Nanobody side chains at the edge of a DUF4325 domain

This site poses a problem of mixed chemistry. A strand with exposed backbone groups runs between helices, and hydrophobic side chains lie among serines and charged residues. A binder has to cover the nonpolar surface while compensating the polar groups it shields from water. The target was a DUF4325 domain-containing protein from Eubacteriales, possibly just one domain of it. All structures and binding effects here were predicted by a model, and none was measured in a lab.

Target sequence: MSKIIDVAEVIGSPSALTQEQGEKIYSIITDSMSREEGVTLDFENVESMISPFLNTAIGQLYGSFSPEIISSYLHVENFPDAKQSTLKIVIDNAKKYYSNKERYTTTVKDVIG

Starting nanobody (VHH): EVQLVESGGGLVQPGGSLTLSCAASGFTGTFNVMAWYRQAPGKKRELVAGVSSAGIPNYMDSVKGRFTISRDNAKNSVYLQMNSLRAEDTAVYYCAASADDLGVSKYWGQGTLVTVSS

Predicted complex (target, then binder):
């Protein structure tokens, strides 16, 4: 099943600015993907968005799912042309960060914890 | 220049089968996502099925069990086997491909008409 999600409706705003808004979208995606169900994010009614939202909603997925799984189950529609390069940067940075995370996780846990 | 060319559309009776094909040219590498969309008269274009470069498919609910998407990465081609066709499957079917993970920036084919009618 491919569920279509109106992003602006879910976050209650045409402005996708915050981590909290991003978490709402992230939760919908992860719930669907954990059930092996497709999800399509519809950005038609989103008028502005910034990196904190995109990192939380989408970038964070690369910490839990492989790029191949994400590409299979998550699709984006009507994404604003002006923000496509921002999303590409978010995804590229997330891939780099999470691909190296296992090498740093023990060290970070030792220092923090 | 990247071009996607669909083929295989036509008129078919309910319960019948069709195979749609789409070949991409002018792209170096492997698309992360290839997909089929459809647009029925008076409706918005909708995703029918997608397939990642690893060959993992995803389907809209109404076509699960009836349609099968596949791809050939070496040929940059994607296919849609449509079985048990119904009148509501009547639409223009579009091939789409994207080099990004989520299909944000897509190349589109011209569309091929599928008509399911007695």
């Amino acid at each position: 099943m491919s569920k279509i999600i109106d992003v602006a409706e879910v976050i209650g705003s045409p402005s996708a600015l915050t981590q909290e808004q991003g978490e709402k979208i992230y939760s919908i995606i992860t719930d669907s993907m954990s059930r092996e169900e497709g999800v399509t994010l519809d950005f038609e009614n989103v008028e502005s968005m910034i990196s904190p939202f995109l990192n939380t909603a989408i970038g964070q997925l690369y910490g839990s799912f492989s790029p191949e799984i994400i590409s299979s189950y998550l699709h984006v529609e009507n994404f604003p042309d002006a923000k496509q390069s921002t999303l590409k940067i978010v995804i590229d940075n997330a891939k780099k960060y999470y691909s190296n995370k296992e090498r740093y996780t023990t060290t970070v846990k030792d220092v923090i914890g | 220049e990247v071009q996607l060319v669909e083929s295989g559309g036509g008129l078919v009776q309910p319960g019948g089968s069709l195979t749609l094909s789409c070949a991409a040219s002018g792209f170096t590498g492997t698309f992360n996502v290839m997909a089929w969309y459809r647009q029925a008269p008076g409706k918005k274009r909708e995703l029918v099925a997608g397939v990642s470069s690893a060959g993992i498919p995803n389907y809209m609910d109404s076509v699960k069990g009836r349609f099968t998407i596949s791809r050939d990465n070496a040929k940059n081609s994607v296919y849609l086997q449509m079985n048990s066709l119904r009148a509501e499957d009547t639409a223009v079917y579009y091939c789409a491909a994207s080099a990004d993970d989520l299909g944000v920036s897509k190349y589109w084919g011209q569309g091929t008409l599928v008509t399911v009618s007695s």

Numbering runs sequentially along each chain, without an antibody scheme. Each variant was made from, and compared with, the best design at that point, called the parent sequence.

1. S52->N changed a CDR2 serine that rested against target S71 and S72 and hydrogen-bonded to S72. The result was a predicted loss. Asparagine kept that bond but gave up the packing, while binder A54 left target E68 and binder D101 lost its backbone bond to target S71. The longer side chain probably fitted poorly in this pose.

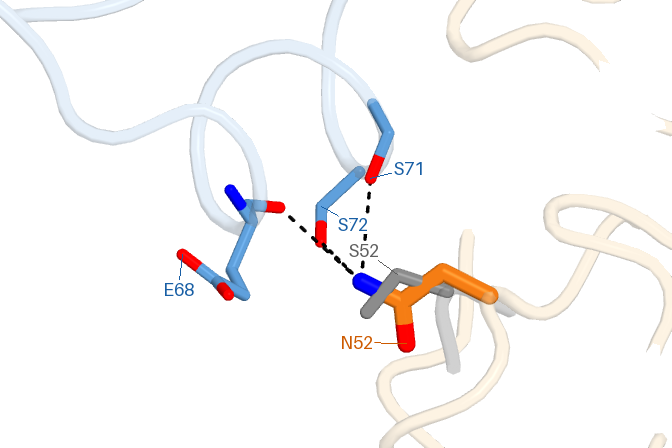
S52->N is shown near target E68, S71 and S72, with the old side chain gray, the new one orange and target residues blue. These views use one predicted model apiece and draw its polar contacts as dashes; some don't hold up in repeat predictions, and the text doesn't count them.

2. G103->Y put a ring on a CDR3 glycine that only grazed target V76. A predicted loss followed. The tyrosine lay against target H75, but binder K106 lost its hydrogen bond to the target V76 backbone, so the ring may have disturbed the loop more than it helped.

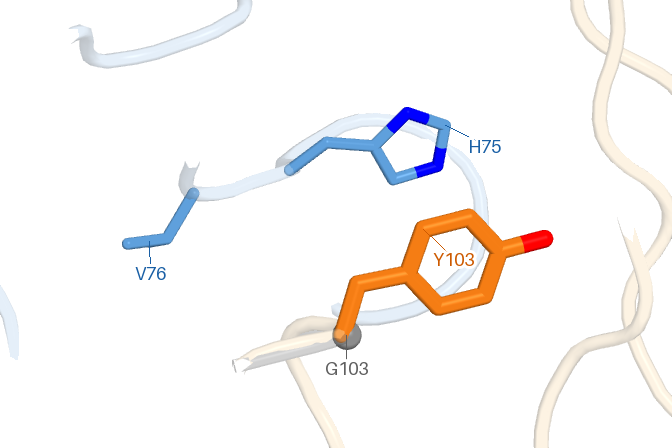
G103->Y is shown with target H75 and V76.

3. D101->E/S105->M altered CDR3. D101 had hydrogen-bonded to target Y62, made a backbone bond to S71 and formed a salt bridge with K95, while binder S105 hardly reached target Q84. The predicted loss was large. The variant could not be placed reliably on the target, so contacts cannot show which swap was responsible.

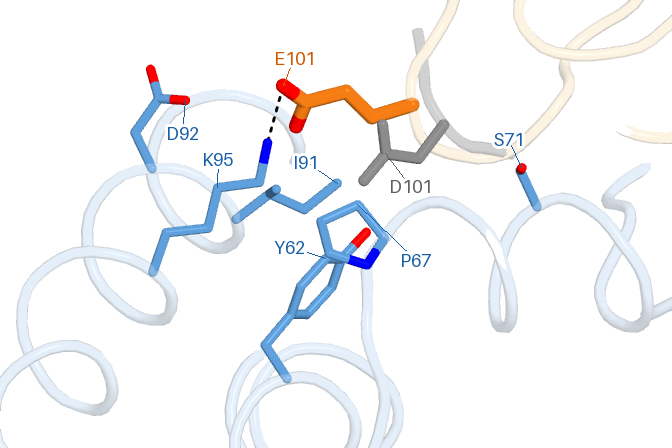
D101->E is shown with target Y62, S71, D92 and K95.

4. S52->T/K106->R replaced the serine beside target S71 and S72, along with a CDR3 lysine that bonded to the target's V76 backbone and paired with E77. This produced a large predicted loss. Arginine preserved the lysine's interactions, whereas threonine touched S72 without a hydrogen bond, and binder A54 left target E68. Branching at position 52 is the likelier culprit, though the swaps were not separated on this parent sequence.

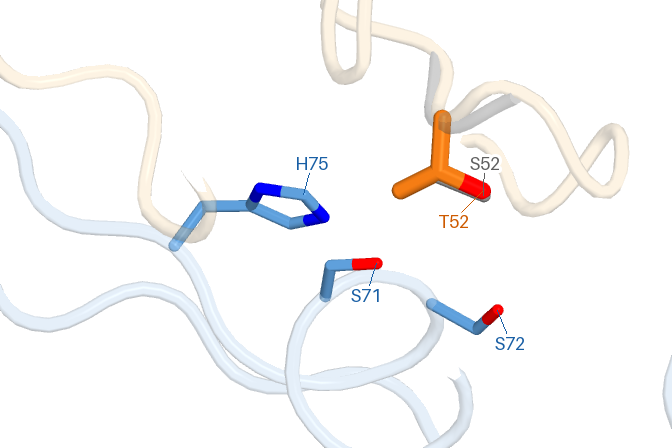
S52->T is shown near target S71, S72 and H75, with the old binder laid onto the new pose.

5. V104->T introduced a hydroxyl into a CDR3 residue nestled against target V76, F79 and Q84. It came out as a predicted loss. Threonine still touched V76 and F79 and now hydrogen-bonded to Q84. The new bonding presumably did not repay the cost of placing a polar group beside hydrophobic ones.

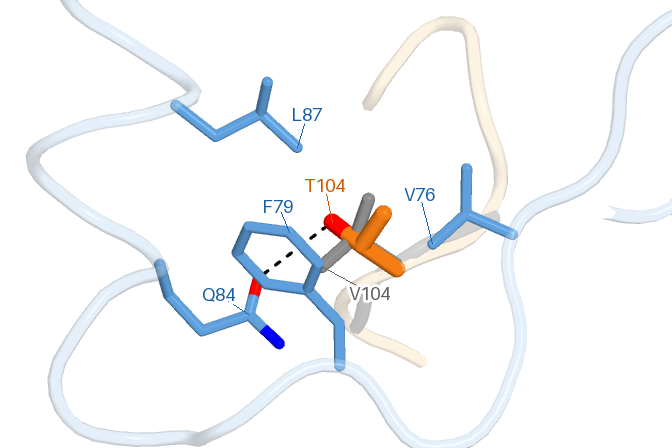
V104->T is shown with target V76, F79, Q84 and L87.

6. I56->H replaced a CDR2 isoleucine that leaned on target S72 and made a backbone hydrogen bond to it. The model predicted a loss. Histidine kept the contact but not the bond, suggesting that the ring displaced the backbone.

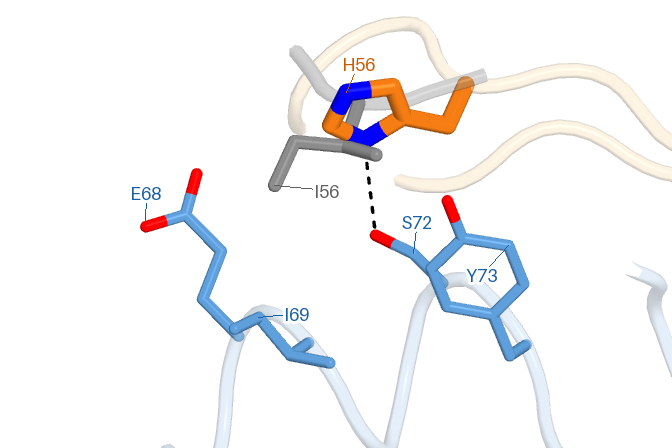
I56->H is shown with target E68, I69, S72 and Y73.

7. G103->F/S105->L enlarged two CDR3 residues that had only brushed target V76 and Q84, respectively. The pair gave a predicted gain and became the parent sequence. The pose shifted, with F103 settling among target I70, S71, L74, H75, V76 and I91, and L105 against H75. Both new residues made backbone-to-backbone hydrogen bonds with target V76. In the framework, Y37 moved from target E77 to I4 and T40, and binder R45 paired with E77. Binder D101 lost its bond to target Y62. Hydrophobic burial combined with strand pairing probably drove the gain. Neither swap can take sole credit, and the contrast with tyrosine at 103 could reflect its hydroxyl, the absence of L105, or both.

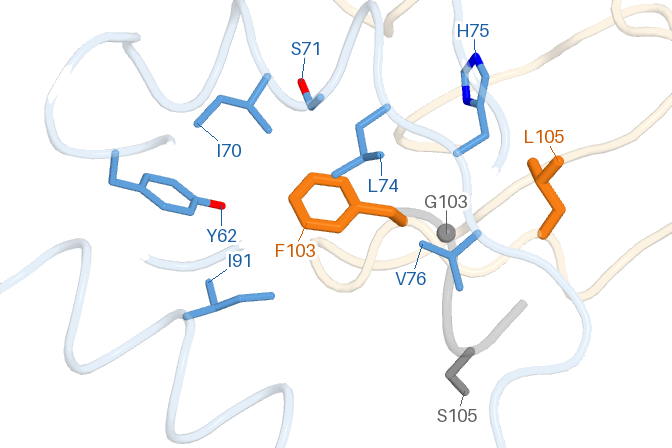
G103->F/S105->L is shown with target I70, L74, H75, V76 and I91.

8. K106->R changed a lysine that had no consistent target contact in the new pose. Predicted binding was essentially unchanged, and the swap was not kept. Arginine reached target Q84 with a hydrogen bond, perhaps too exposed to water to add much.

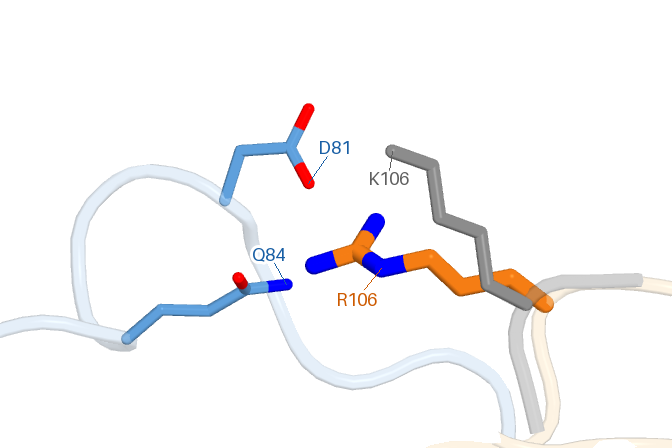
K106->R is shown with target D81 and Q84.

9. S52->N was applied to the current parent sequence, where the serine simply rested on target S72. This time it brought a predicted gain and was carried forward. Asparagine hydrogen-bonded to target S71 and the E68 backbone while touching S71 and S72. Elsewhere, binder I56 gained a backbone bond to target S72, binder K64 bonded to the target E36 backbone, and binder V104 met target F79. The shifted pose had apparently put partners within reach of the amide, which would explain the reversal from variant 1.

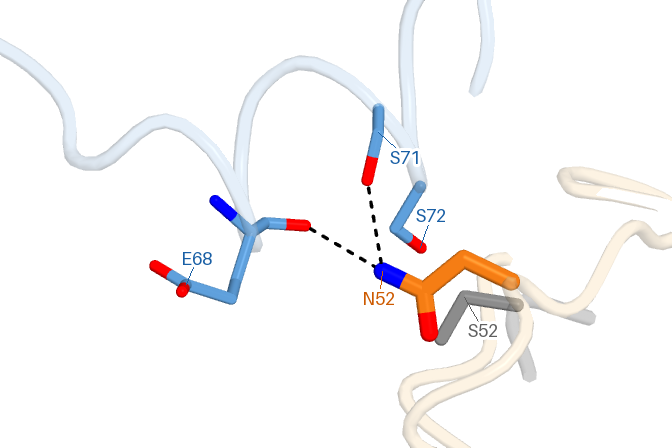
S52->N is shown with target E68, S71 and S72.

10. N32->Y enlarged a CDR1 residue with no lasting hold on the target. The prediction stayed about level, so the parent sequence stood. Tyrosine touched target S71, but binder I56 lost its backbone bond to target S72, and the effects may have cancelled.

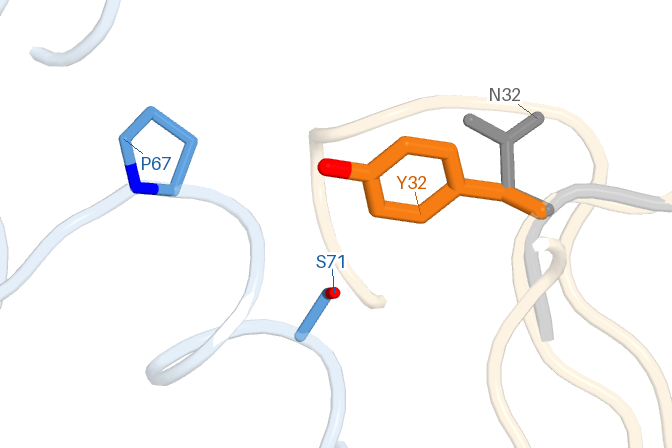
N32->Y is shown with target P67 and S71.

11. N58->L removed a CDR2 amide that sat against target G38 and Y73 and hydrogen-bonded to H75 and the S72 backbone. A large predicted loss resulted. Leucine, similar in size, kept the packing but could not make those bonds, and binder I56 lost its own bond to S72. New contacts elsewhere, including binder Y37 to target H75, did not compensate. The amide's polarity therefore seemed important for anchoring CDR2.

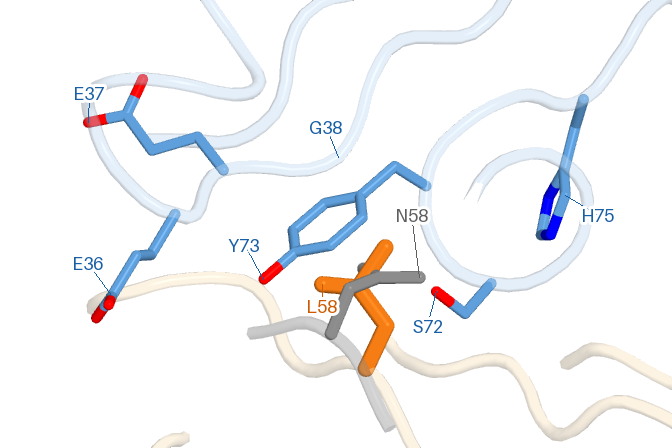
N58->L is shown with target G38, S72, Y73 and H75.

12. I56->L moved the branch point of a residue that touched target E68 and S72 and made a backbone bond to S72. There was no clear predicted change, and isoleucine stayed. Leucine retained only the E68 contact, which suggests that this position's hold on S72 mattered little in the current pose.

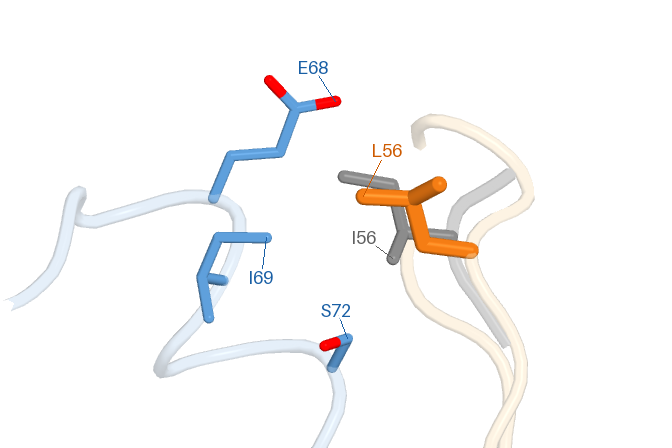
I56->L is shown with target E68, I69 and S72.

13. P57->Y/N58->D changed a CDR2 proline with a backbone bond to target S72, together with the asparagine bonded to target S72 and H75. The outcome was a large predicted loss. No dependable pose emerged, leaving the cause open. Aspartate lacks the amide's hydrogen bond donor and adds a charge near target E36 and E37, while removing proline may have loosened the loop.

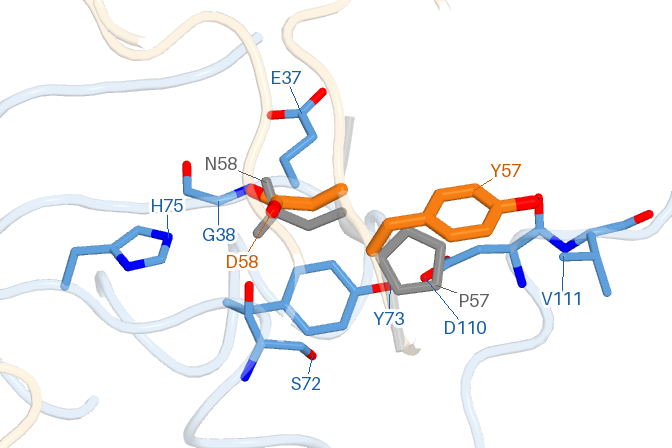
P57->Y/N58->D is shown with target E37, G38, S72, Y73 and H75.

14. D101->M removed a negative charge that sat near the similarly charged target D92. The model returned a large predicted loss. Methionine only skimmed target I91 and K95, and binder F103 lost contact with target H75. The contacts do not fully explain so large an effect. Aspartate may have supported the loop's shape or been drawn to the target's nearby K88 and K95.

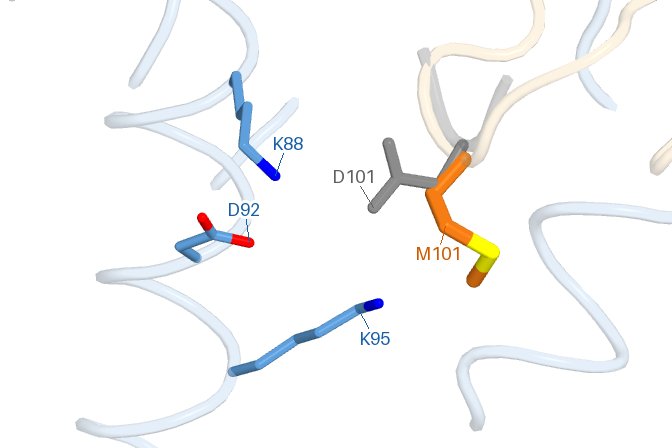
D101->M is shown with target K88, D92 and K95.

15. V104->A shortened the valine lying against target V76 and F79. This carried a large predicted loss. Alanine scarcely reached V76 and no longer met F79, probably leaving that hydrophobic patch poorly covered.

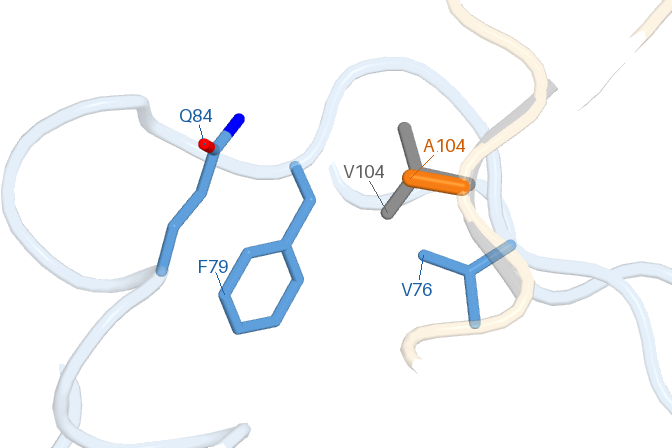
V104->A is shown with target V76, F79 and Q84.

16. V104->I added a carbon to the same valine beside target V76 and F79. A predicted gain made this the new parent sequence. Isoleucine kept those contacts and extended to target Q84, while binder D101 formed a salt bridge with target K88. Taken with threonine and alanine, this suggests that the position rewarded fuller nonpolar coverage.

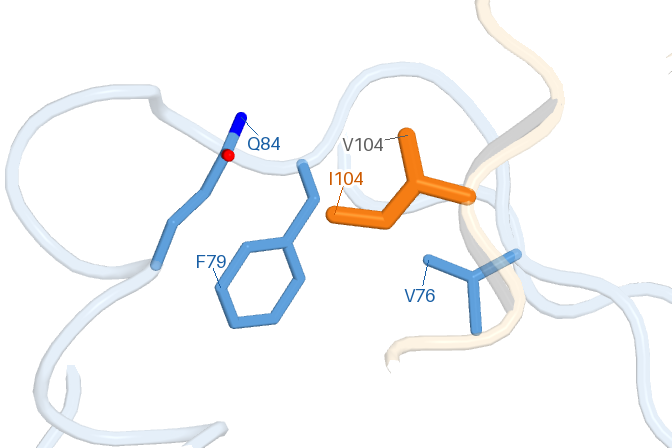
V104->I is shown with target V76, F79 and Q84.

17. V33->I/N52->F changed a CDR1 valine that lightly touched target S71 and H75, plus the asparagine bonded to target S71 and the E68 backbone. The pair gave a large predicted loss. Both new side chains touched target H75, with F52 also against S72 and Y73. The bonds from position 52 vanished, as did the one from binder N58 to H75. Crowding of this polar network is a plausible cause, though neither swap was tried alone.

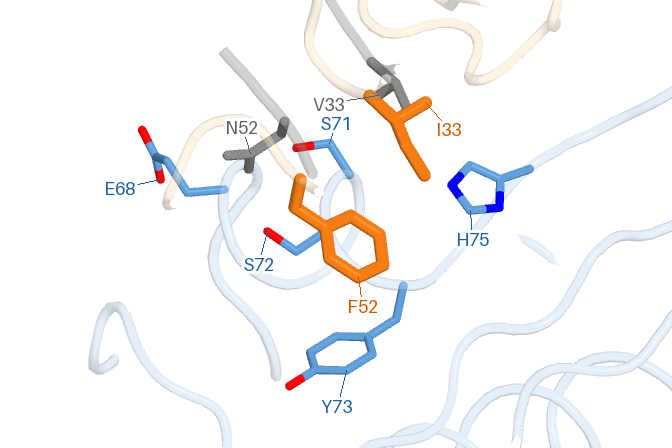
V33->I/N52->F is shown with target E68, S71, S72, Y73 and H75.

The best design was variant 16, carrying S52->N/G103->F/V104->I/S105->L. It showed a large predicted gain over the starting nanobody, and its interface was modelled with confidence.

Final sequence: EVQLVESGGGLVQPGGSLTLSCAASGFTGTFNVMAWYRQAPGKKRELVAGVNSAGIPNYMDSVKGRFTISRDNAKNSVYLQMNSLRAEDTAVYYCAASADDLFILKYWGQGTLVTVSS

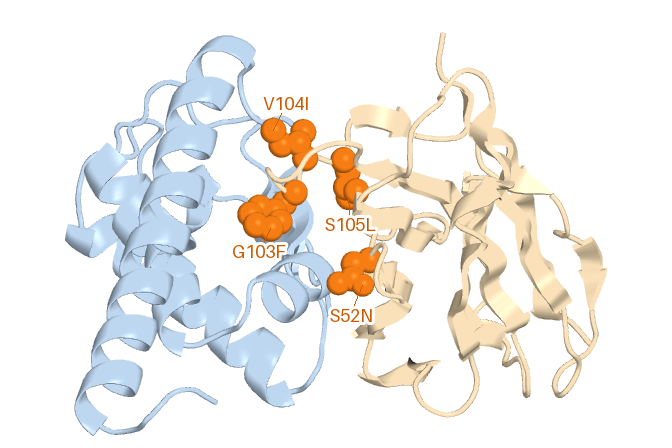
The whole final complex is shown with the target pale blue, the binder pale orange and the side chains that differ from the start as orange spheres.

Against this target, the predictions favored a hydrophobic CDR3 paired with the backbone of target V76. Phenylalanine at 103 and leucine at 105 worked as a pair, the ring reaching target I70, L74 and I91 and the leucine covering H75. Position 104 did best with isoleucine over target V76 and F79, and worse with a smaller or more polar residue. Aspartate was preferred to methionine at 101, despite the nearby target D92.

In CDR2, the predictions favored asparagines at 52 and 58, hydrogen-bonding along the target from E68 to H75, although N52 helped only after CDR3 had shifted the pose. Framework Y37 and R45 added contacts to target T40 and E77, while the swaps tried at 32, 56 and 106 made little difference in the later pose. The main thing to avoid was trading the CDR2 amides for hydrophobic or acidic side chains, since every variant that did so showed a large predicted loss.